User: The target is the FlgD/Vpr Ig-like domain-containing protein from Bacteroides sp. SM23_62.

Target sequence: MVPNEFELGQNYPNPFNPTTHIQYAIARTADVSLSIFDLMGREIKTLVSDKKSQGSYTAIWDGTDNTGQKVASGIYFYRLKSDGITLTKRMVLLR

Starting nanobody, numbered sequentially: EVQLVESGGGLVQPGGSLRLSCAASGFTSSSASMAWFRQAPGKEREGVSGIELSDGKTYYADSVKGRFTISSDNAKNTVYLQMNSLRPEDTAVYYCARIPFGLEDFRDEELFVYWGKGTLVTVSS

Backbone model:
Amino acid sequence: MVPNEFELGQNYPNPFNPTTHIQYAIARTADVSLSIFDLMGREIKTLVSDKKSQGSYTAIWDGTDNTGQKVASGIYFYRLKSDGITLTKRMVLLR
Amino acid sequence: EVQLVESGGGLVQPGGSLRLSCAASGFTSSSASMAWFRQAPGKEREGVSGIELSDGKTYYADSVKGRFTISSDNAKNTVYLQMNSLRPEDTAVYYCARIPFGLEDFRDEELFVYWGKGTLVTVSS
């Protein structure tokens, strides 16, 4: 029930338009960053940036950048960074 | 336009050597990584080797360690795979692939968004 490993789930739905959910697990209290990146590796949205206790969480992305502007259809990456661990997955936005 | 173009495939006898090249164009990220994958007939595509372009750190599948060497020439935006002591089991179409991040697992092909069209390597008497 309580996660013993850091985990990053595949977003759902995928492909999505324009909203998707990302489940992740934190194995022990740590600073957590979950961000969206474009194909060139540029950060376009920060979904999570704070300290999280051990547990399972869900983040939601609505297909916008940090200024609230819609991003184009395409492939994006999302990356979880916490406690020296980095996990990356990709997703497809189809408007 | 971004492109990856493989070259250097061909027919070689067992025990022989080949050097594959992957020329990249249209990319701007210095923190990217490149990997070689291969797909033999009737098999799933598998990761062979990877390199982080920022620091030159390299990775190899156990089946090729000691025989294959990956390297990069960042000035030419080209990655190489030197394949020595080739075996019939190395026969496959070899693909280069690119991700705009450091490598977490060079074998995880779903993370790679840019792919070349492949170059055929045949190891046969």
């Amino acid at each position: 029930m309580v996660p013993n490993e850091f985990e990053l789930g595949q977003n759902y739905p995928n492909p999505f338009n324009p909203t998707t959910h990302i489940q992740y697990a934190i194995a022990r209290t740590a600073d957590v960053s979950l961000s969206i990146f474009d194909l060139m590796g540029r950060e376009i949205k920060t979904l999570v940036s704070d300290k999280k206790s051990q547990g399972s969480y869900t983040a939601i992305w609505d297909g916008t950048d940090n200024t609230g502007q819609k991003v184009a259809s395409g492939i994006y990456f999302y990356r979880l960074k916490s406690d020296g661990i980095t996990l990356t997955k990709r997703m497809v936005l189809l408007r | 336009e971004v492109q990856l173009v493989e070259s250097g495939g061909g027919l070689v006898q067992p025990g022989g050597s080949l050097r594959l090249s992957c020329a990249a164009s249209g990319f701007t990220s210095s923190s990217a990584s490149m990997a070689w994958f291969r797909q033999a007939p009737g098999k799933e595509r598998e990761g062979v080797s990877g390199i982080e372009l920022s620091d030159g750190k390299t990775y190899y599948a156990d089946s090729v360690k000691g025989r294959f060497t990956i390297s990069s020439d960042n000035a030419k935006n080209t990655v190489y795979l030197q394949m020595n002591s080739l075996r019939p089991e190395d026969t496959a179409v070899y693909y280069c692939a690119r991700i705009p991040f450091g490598l977490e697992d060079f074998r995880d092909e779903e993370l790679f968004v840019y792919w070349g069209k492949g170059t055929l390597v045949t190891v046969s008497s």

All structures and binding changes here come from computational prediction, not measurement.

Would Gly26→Met, Ser29→Arg, Pro100→Asn and Phe112→Tyr together help or hurt the nanobody's predicted interaction with the target?

Expert: Neither, really, so the starting design remains the reference. Arg29 in CDR1 and Asn100 in CDR3 hydrogen-bond to the target's backbone at Met40 and Leu39. However, position 100 loses proline's packing against the target's Gly41 and Phe77, and the binder's Phe101 leaves the target's Phe37. Gains and losses may cancel.

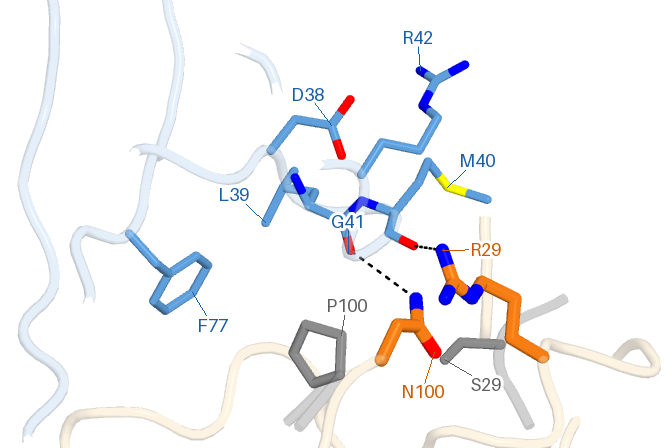
Pro100→Asn and Ser29→Arg near the target's Leu39, Met40 and Phe77, with old side chains gray, new ones orange and target residues blue. These views use one predicted model apiece and draw its polar contacts as dashes; the text follows the consensus of the predictions, so the two can differ.

User: Is the combination of Ser29→Ile, Ile99→Thr, Phe101→Met and Leu103→Asp a predicted upgrade for binding?

Expert: Yes, and it becomes the reference. Met101 keeps phenylalanine's contacts with the target's Phe37, Phe77 and Arg79, trading Gly41 for Thr88; a flexible hydrophobic chain may fit these strands better. The binder's Gly102 gains a backbone hydrogen bond to Arg79, and Leu111 reaches Phe77. Ile29 and Thr99 make no steady contact, while Asp103 grazes the target's Lys81. No single substitution can take the credit.

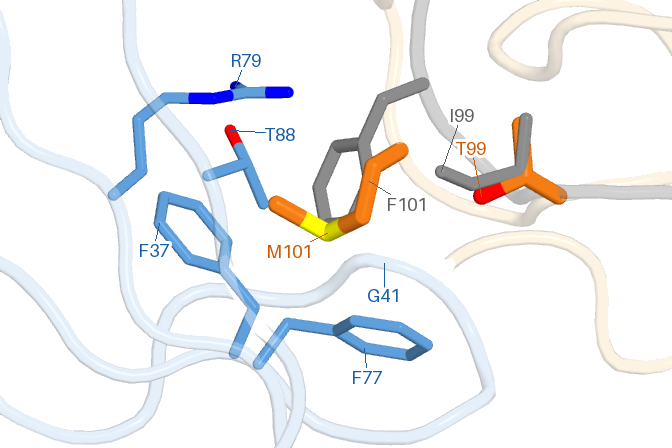
Phe101→Met and Ile99→Thr with the target's Phe37, Phe77, Arg79 and Thr88.

User: Is the Ser31→Thr design predicted to bind worse than the reference?

Expert: No, they're comparable, and the reference stays. Neither side chain at this CDR1 position steadily touches the target.

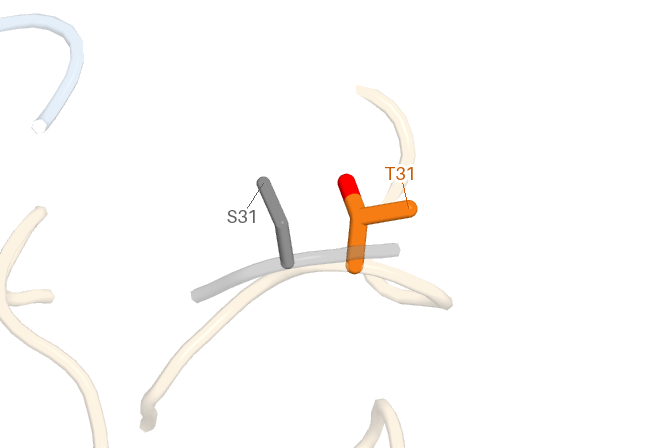
Ser31→Thr, with the old binder laid onto the new pose and no target residue close enough to draw.

User: Would Tyr114→Phe help or hurt?

Expert: Neither, in the prediction, so Tyr114 stays. This CDR3 tyrosine only brushes the target's Leu39. Without the hydroxyl, the ring rests against that leucine, apparently to little benefit.

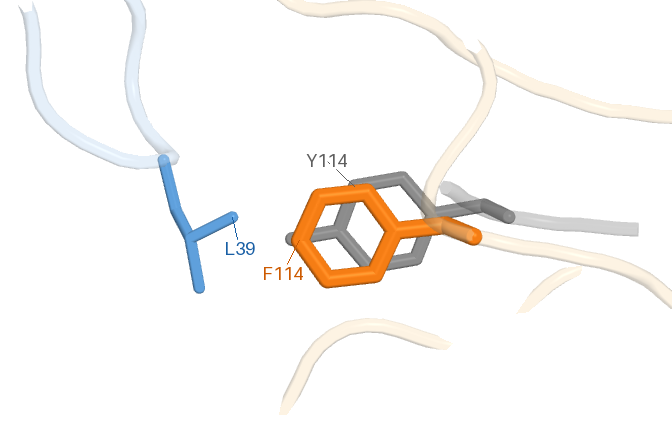
Tyr114→Phe beside the target's Leu39.

User: Is Pro100→Gln an upgrade over the reference?

Expert: No, it's a large predicted downgrade. Pro100 lies against the target's Leu39, Met40 and Phe77, and with glutamine the binder cannot be placed reliably. A compact, rigid ring probably suits this hydrophobic patch better than a long polar chain, although the shorter asparagine is tolerated in the first design, alongside other substitutions.

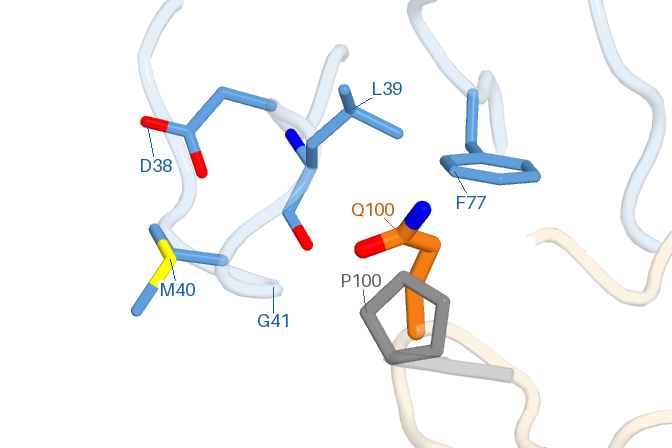
Pro100→Gln laid onto the earlier pose, near the target's Leu39, Met40 and Phe77.

User: Does Ala32→Gly make predicted binding worse?

Expert: No, better, and this design is the new reference. Neither residue makes steady target contact from CDR1, so the contacts don't explain the gain.

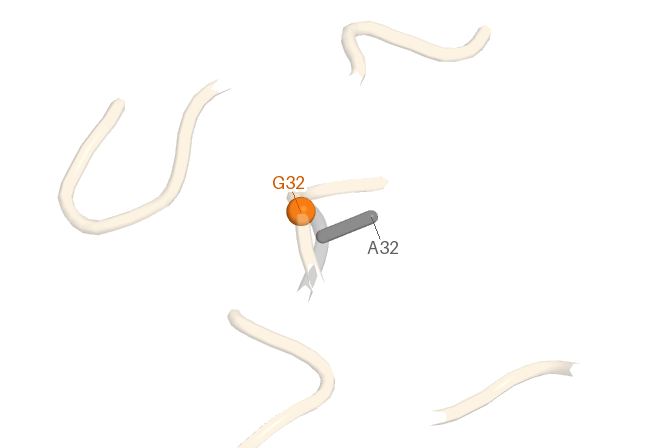
Ala32→Gly, with no target residue near enough to show.

User: Would Thr99→Pro help or hurt?

Expert: It is predicted to hurt badly. Threonine's light touch on the target's Phe77 disappears, and the binder's Met101 loses the target's Thr88, despite a new hydrogen bond from Tyr114 to the target's Leu39 backbone. Proline restricts the backbone and may bend CDR3 unfavorably here.

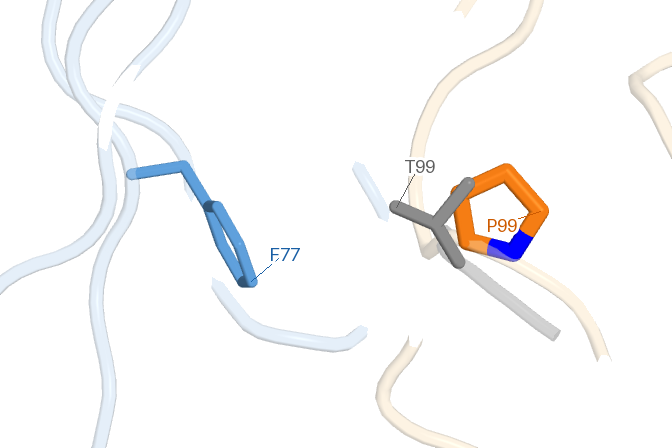
Thr99→Pro near the target's Phe77.

User: Is Pro100→Trp an upgrade?

Expert: No, it's a steep downgrade in the prediction. Proline's fit against the target's Leu39, Met40 and Phe77 gives way to an uncertain placement. Since both glutamine and tryptophan fail, this spot probably needs something compact, and hydrophobicity alone is not enough.

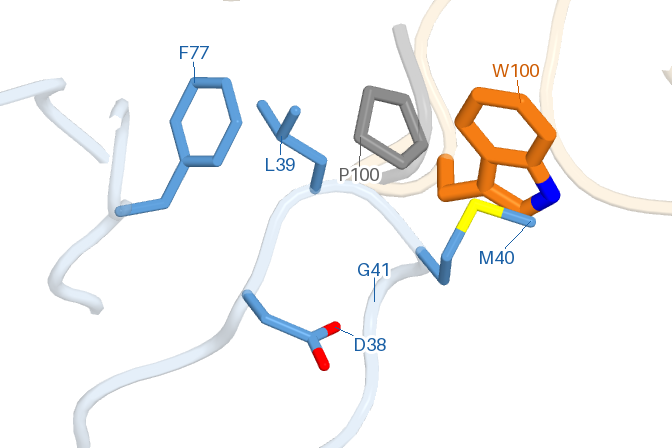
Pro100→Trp with the target's Leu39, Met40 and Phe77.

User: Is the Val113→Ser design a worse binder in the model?

Expert: Yes, much worse. Val113 in CDR3 sits against the target's Phe77 and Arg90, while the serine design has no dependable docking position. A small polar side chain likely cannot replace valine's nonpolar cover over the aromatic ring.

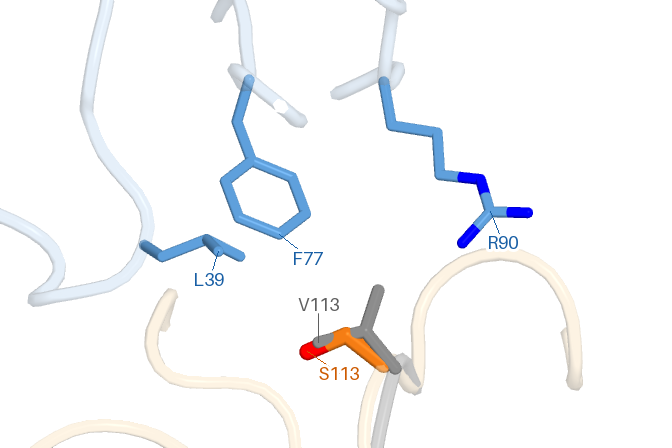
Val113→Ser laid onto the earlier pose, beside the target's Leu39, Phe77 and Arg90.

User: Would Leu111→Phe help or hurt?

Expert: Hurt, and heavily, by the prediction. Leu111 in CDR3 nestles among the target's Phe77, Thr88 and Lys89. With phenylalanine, no convincing complex emerges, suggesting that a larger, flat ring fits poorly there.

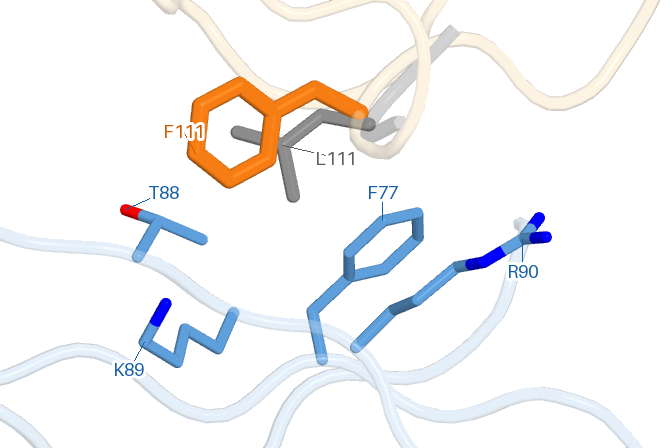
Leu111→Phe among the target's Phe77, Thr88, Lys89 and Arg90.

User: Are Asp103→Tyr, Glu110→Tyr, Leu111→Glu and Tyr114→Phe together an upgrade?

Expert: No, they're a major predicted downgrade, leaving the binding arrangement unresolved. Leu111→Glu is a plausible culprit, putting charge where leucine meets the target's Phe77. Glu110's light contacts with the target's Lys89 and Arg90 could matter too. Only Tyr114→Phe has been tried alone, with little effect.

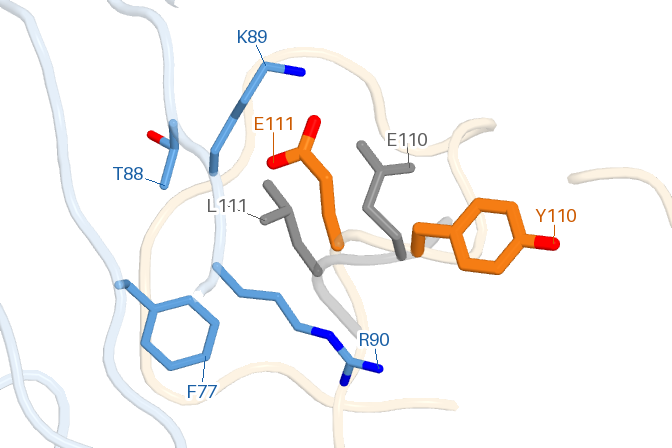
Leu111→Glu and Glu110→Tyr laid onto the earlier pose, by the target's Phe77, Thr88, Lys89 and Arg90.

User: Is the Glu104→Val design predicted to bind worse?

Expert: No, better, and it becomes the reference. Glu104 in CDR3 forms a salt bridge with the target's Arg79 and a hydrogen bond with Thr88, whereas valine merely skims Arg79. Those losses don't explain the gain. Possibly the loop settles better without them, since its Glu110 now forms a salt bridge with the target's Lys89.

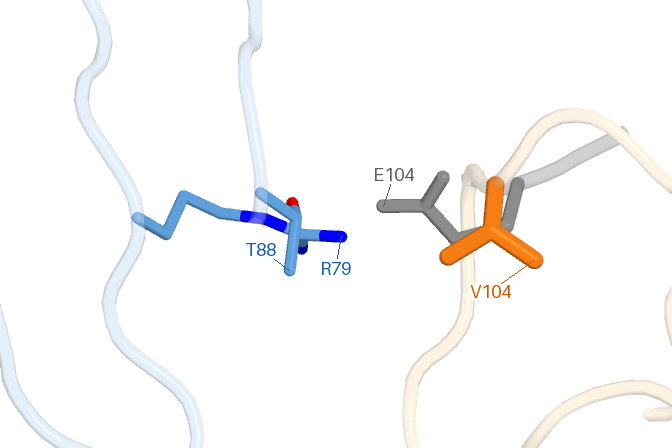
Glu104→Val near the target's Arg79 and Thr88.

User: Would Asp103→Tyr, Glu110→His, Leu111→Phe and Tyr114→Leu help or hurt as a set?

Expert: They're predicted to hurt greatly, and the model cannot settle on a placement. Histidine removes the negative charge that pairs with the target's Lys89. Leu111→Phe is already very damaging alone in an earlier design, so it may suffice to explain this.

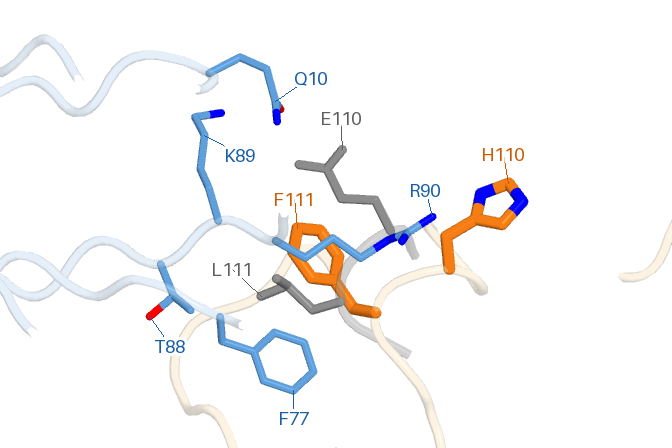
Leu111→Phe and Glu110→His with the target's Phe77, Thr88, Lys89 and Arg90.

User: Is combining Thr99→Ile, Gly102→Tyr, Leu111→Val and Tyr114→Phe an upgrade?

Expert: No, predicted binding drops sharply. Ile99 presses against the target's Phe77, but the shorter Val111 loses Phe77 and Thr88, keeping only Lys89. Tyr102 leans on the target's Arg79 in place of glycine's backbone hydrogen bond. Either loss could contribute.

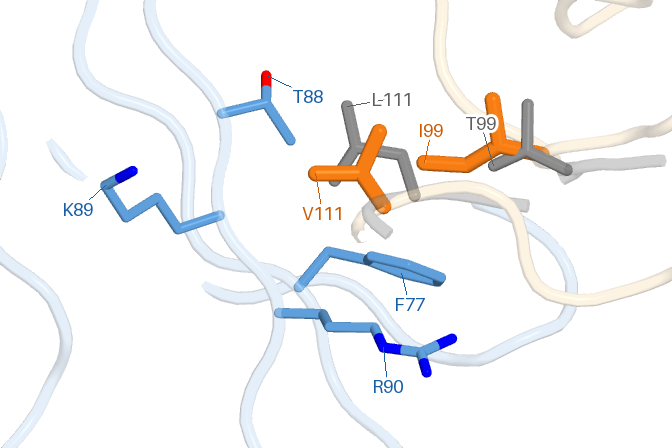
Leu111→Val and Thr99→Ile near the target's Phe77, Thr88, Lys89 and Arg90.

User: Does Ser31→Leu bind worse than the reference in the prediction?

Expert: Yes, far worse, though neither residue steadily contacts the target. The binder's Gly102 loses its hydrogen bond to the target's Arg79, while Val113 gains contact with Leu39. Since threonine is tolerated at position 31, the bulkier leucine may disturb CDR3 indirectly.

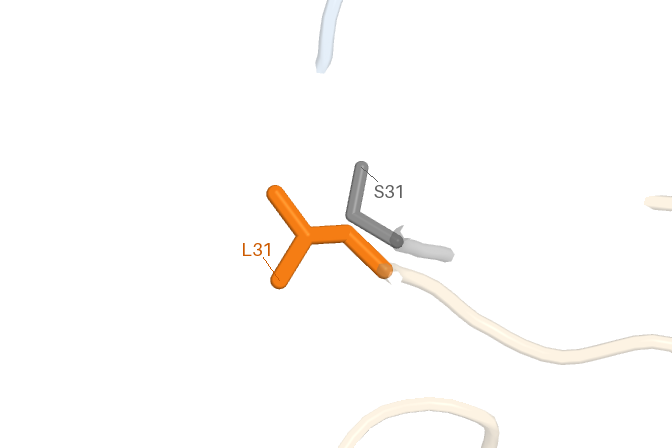
Ser31→Leu, with no target residue within drawing range.

User: Would Met101→Leu, Asp103→Trp, Val104→Glu and Tyr114→Met help or hurt?

Expert: Together they hurt severely in the model, which finds no trustworthy complex. Branched leucine may not reproduce methionine's reach across the target's Phe37, Phe77, Arg79 and Thr88, and Val104→Glu reverses an earlier gain. The individual effects cannot be separated.

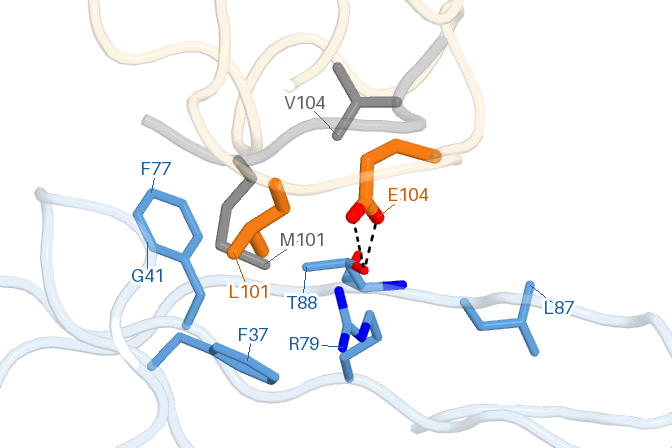
Met101→Leu and Val104→Glu with the target's Phe37, Phe77, Arg79 and Thr88.

User: Is Leu111→Ala an upgrade?

Expert: No, it's a large predicted downgrade. Alanine keeps the target's Thr88 but loses Phe77 and Lys89, and the binder's Val113 leaves Ile75. New polar contacts, including a salt bridge from Asp103 to the target's Lys81, do not compensate. Both smaller and larger replacements fare poorly, suggesting that leucine's size and shape matter.

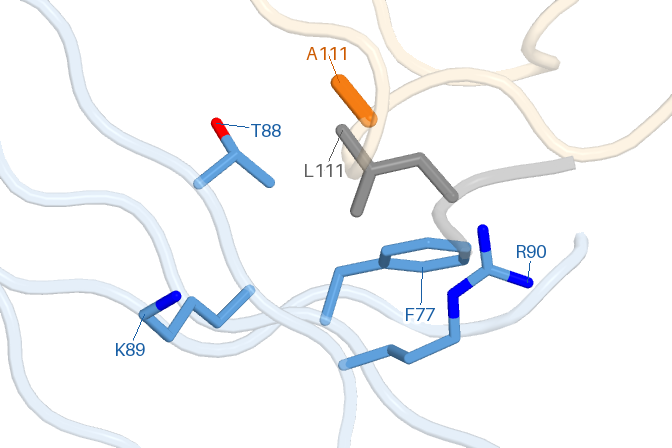
Leu111→Ala beside the target's Phe77, Thr88, Lys89 and Arg90.

User: Is the Gly102→Phe design worse at binding?

Expert: Yes, it's predicted to be worse, so the reference stays. Glycine's backbone hydrogen bond to the target's Arg79 gives way to a glancing contact. Tyrosine also loses that bond, so glycine's flexibility or small size may be what permits it.

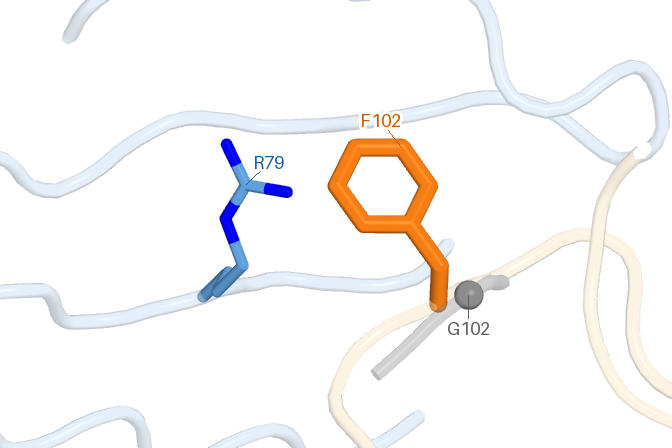
Gly102→Phe next to the target's Arg79.

User: Which design is best overall, and what does this target want?

Expert: The best carries Ser29→Ile, Ala32→Gly, Ile99→Thr, Phe101→Met, Leu103→Asp and Glu104→Val. It is predicted to bind far better than the start, with moderate confidence in the interface.

Final sequence: EVQLVESGGGLVQPGGSLRLSCAASGFTISSGSMAWFRQAPGKEREGVSGIELSDGKTYYADSVKGRFTISSDNAKNTVYLQMNSLRPEDTAVYYCARTPMGDVDFRDEELFVYWGKGTLVTVSS

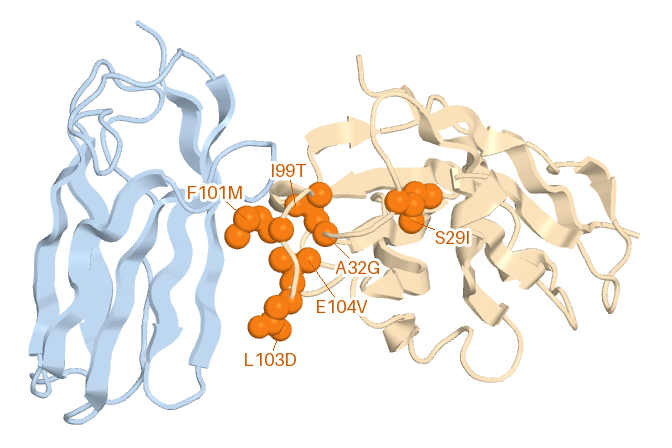
The final complex, with the target pale blue, the binder pale orange and side chains that differ from the start as orange spheres.

The predictions favor a CDR3 that surrounds the target's Phe77 with well-fitted nonpolar side chains: compact Pro100, also meeting Leu39; flexible Met101, spanning Phe37, Arg79 and Thr88; Leu111, reaching Thr88 and Lys89; and Val113, meeting Ile75. Polar contacts flank this core. The binder's Gly102 and Glu110 make backbone hydrogen bonds to the target's Arg79 and Arg90, and Glu110 pairs with Lys89.

In the binder, the predictions also favor glycine at 32 and valine over glutamate at 104. They argue against large residues at 100, resizing Leu111, serine at 113, aromatics at 102, proline at 99 and leucine at 31. Extra polar contacts do not appear to make up for lost packing around the target's Phe77.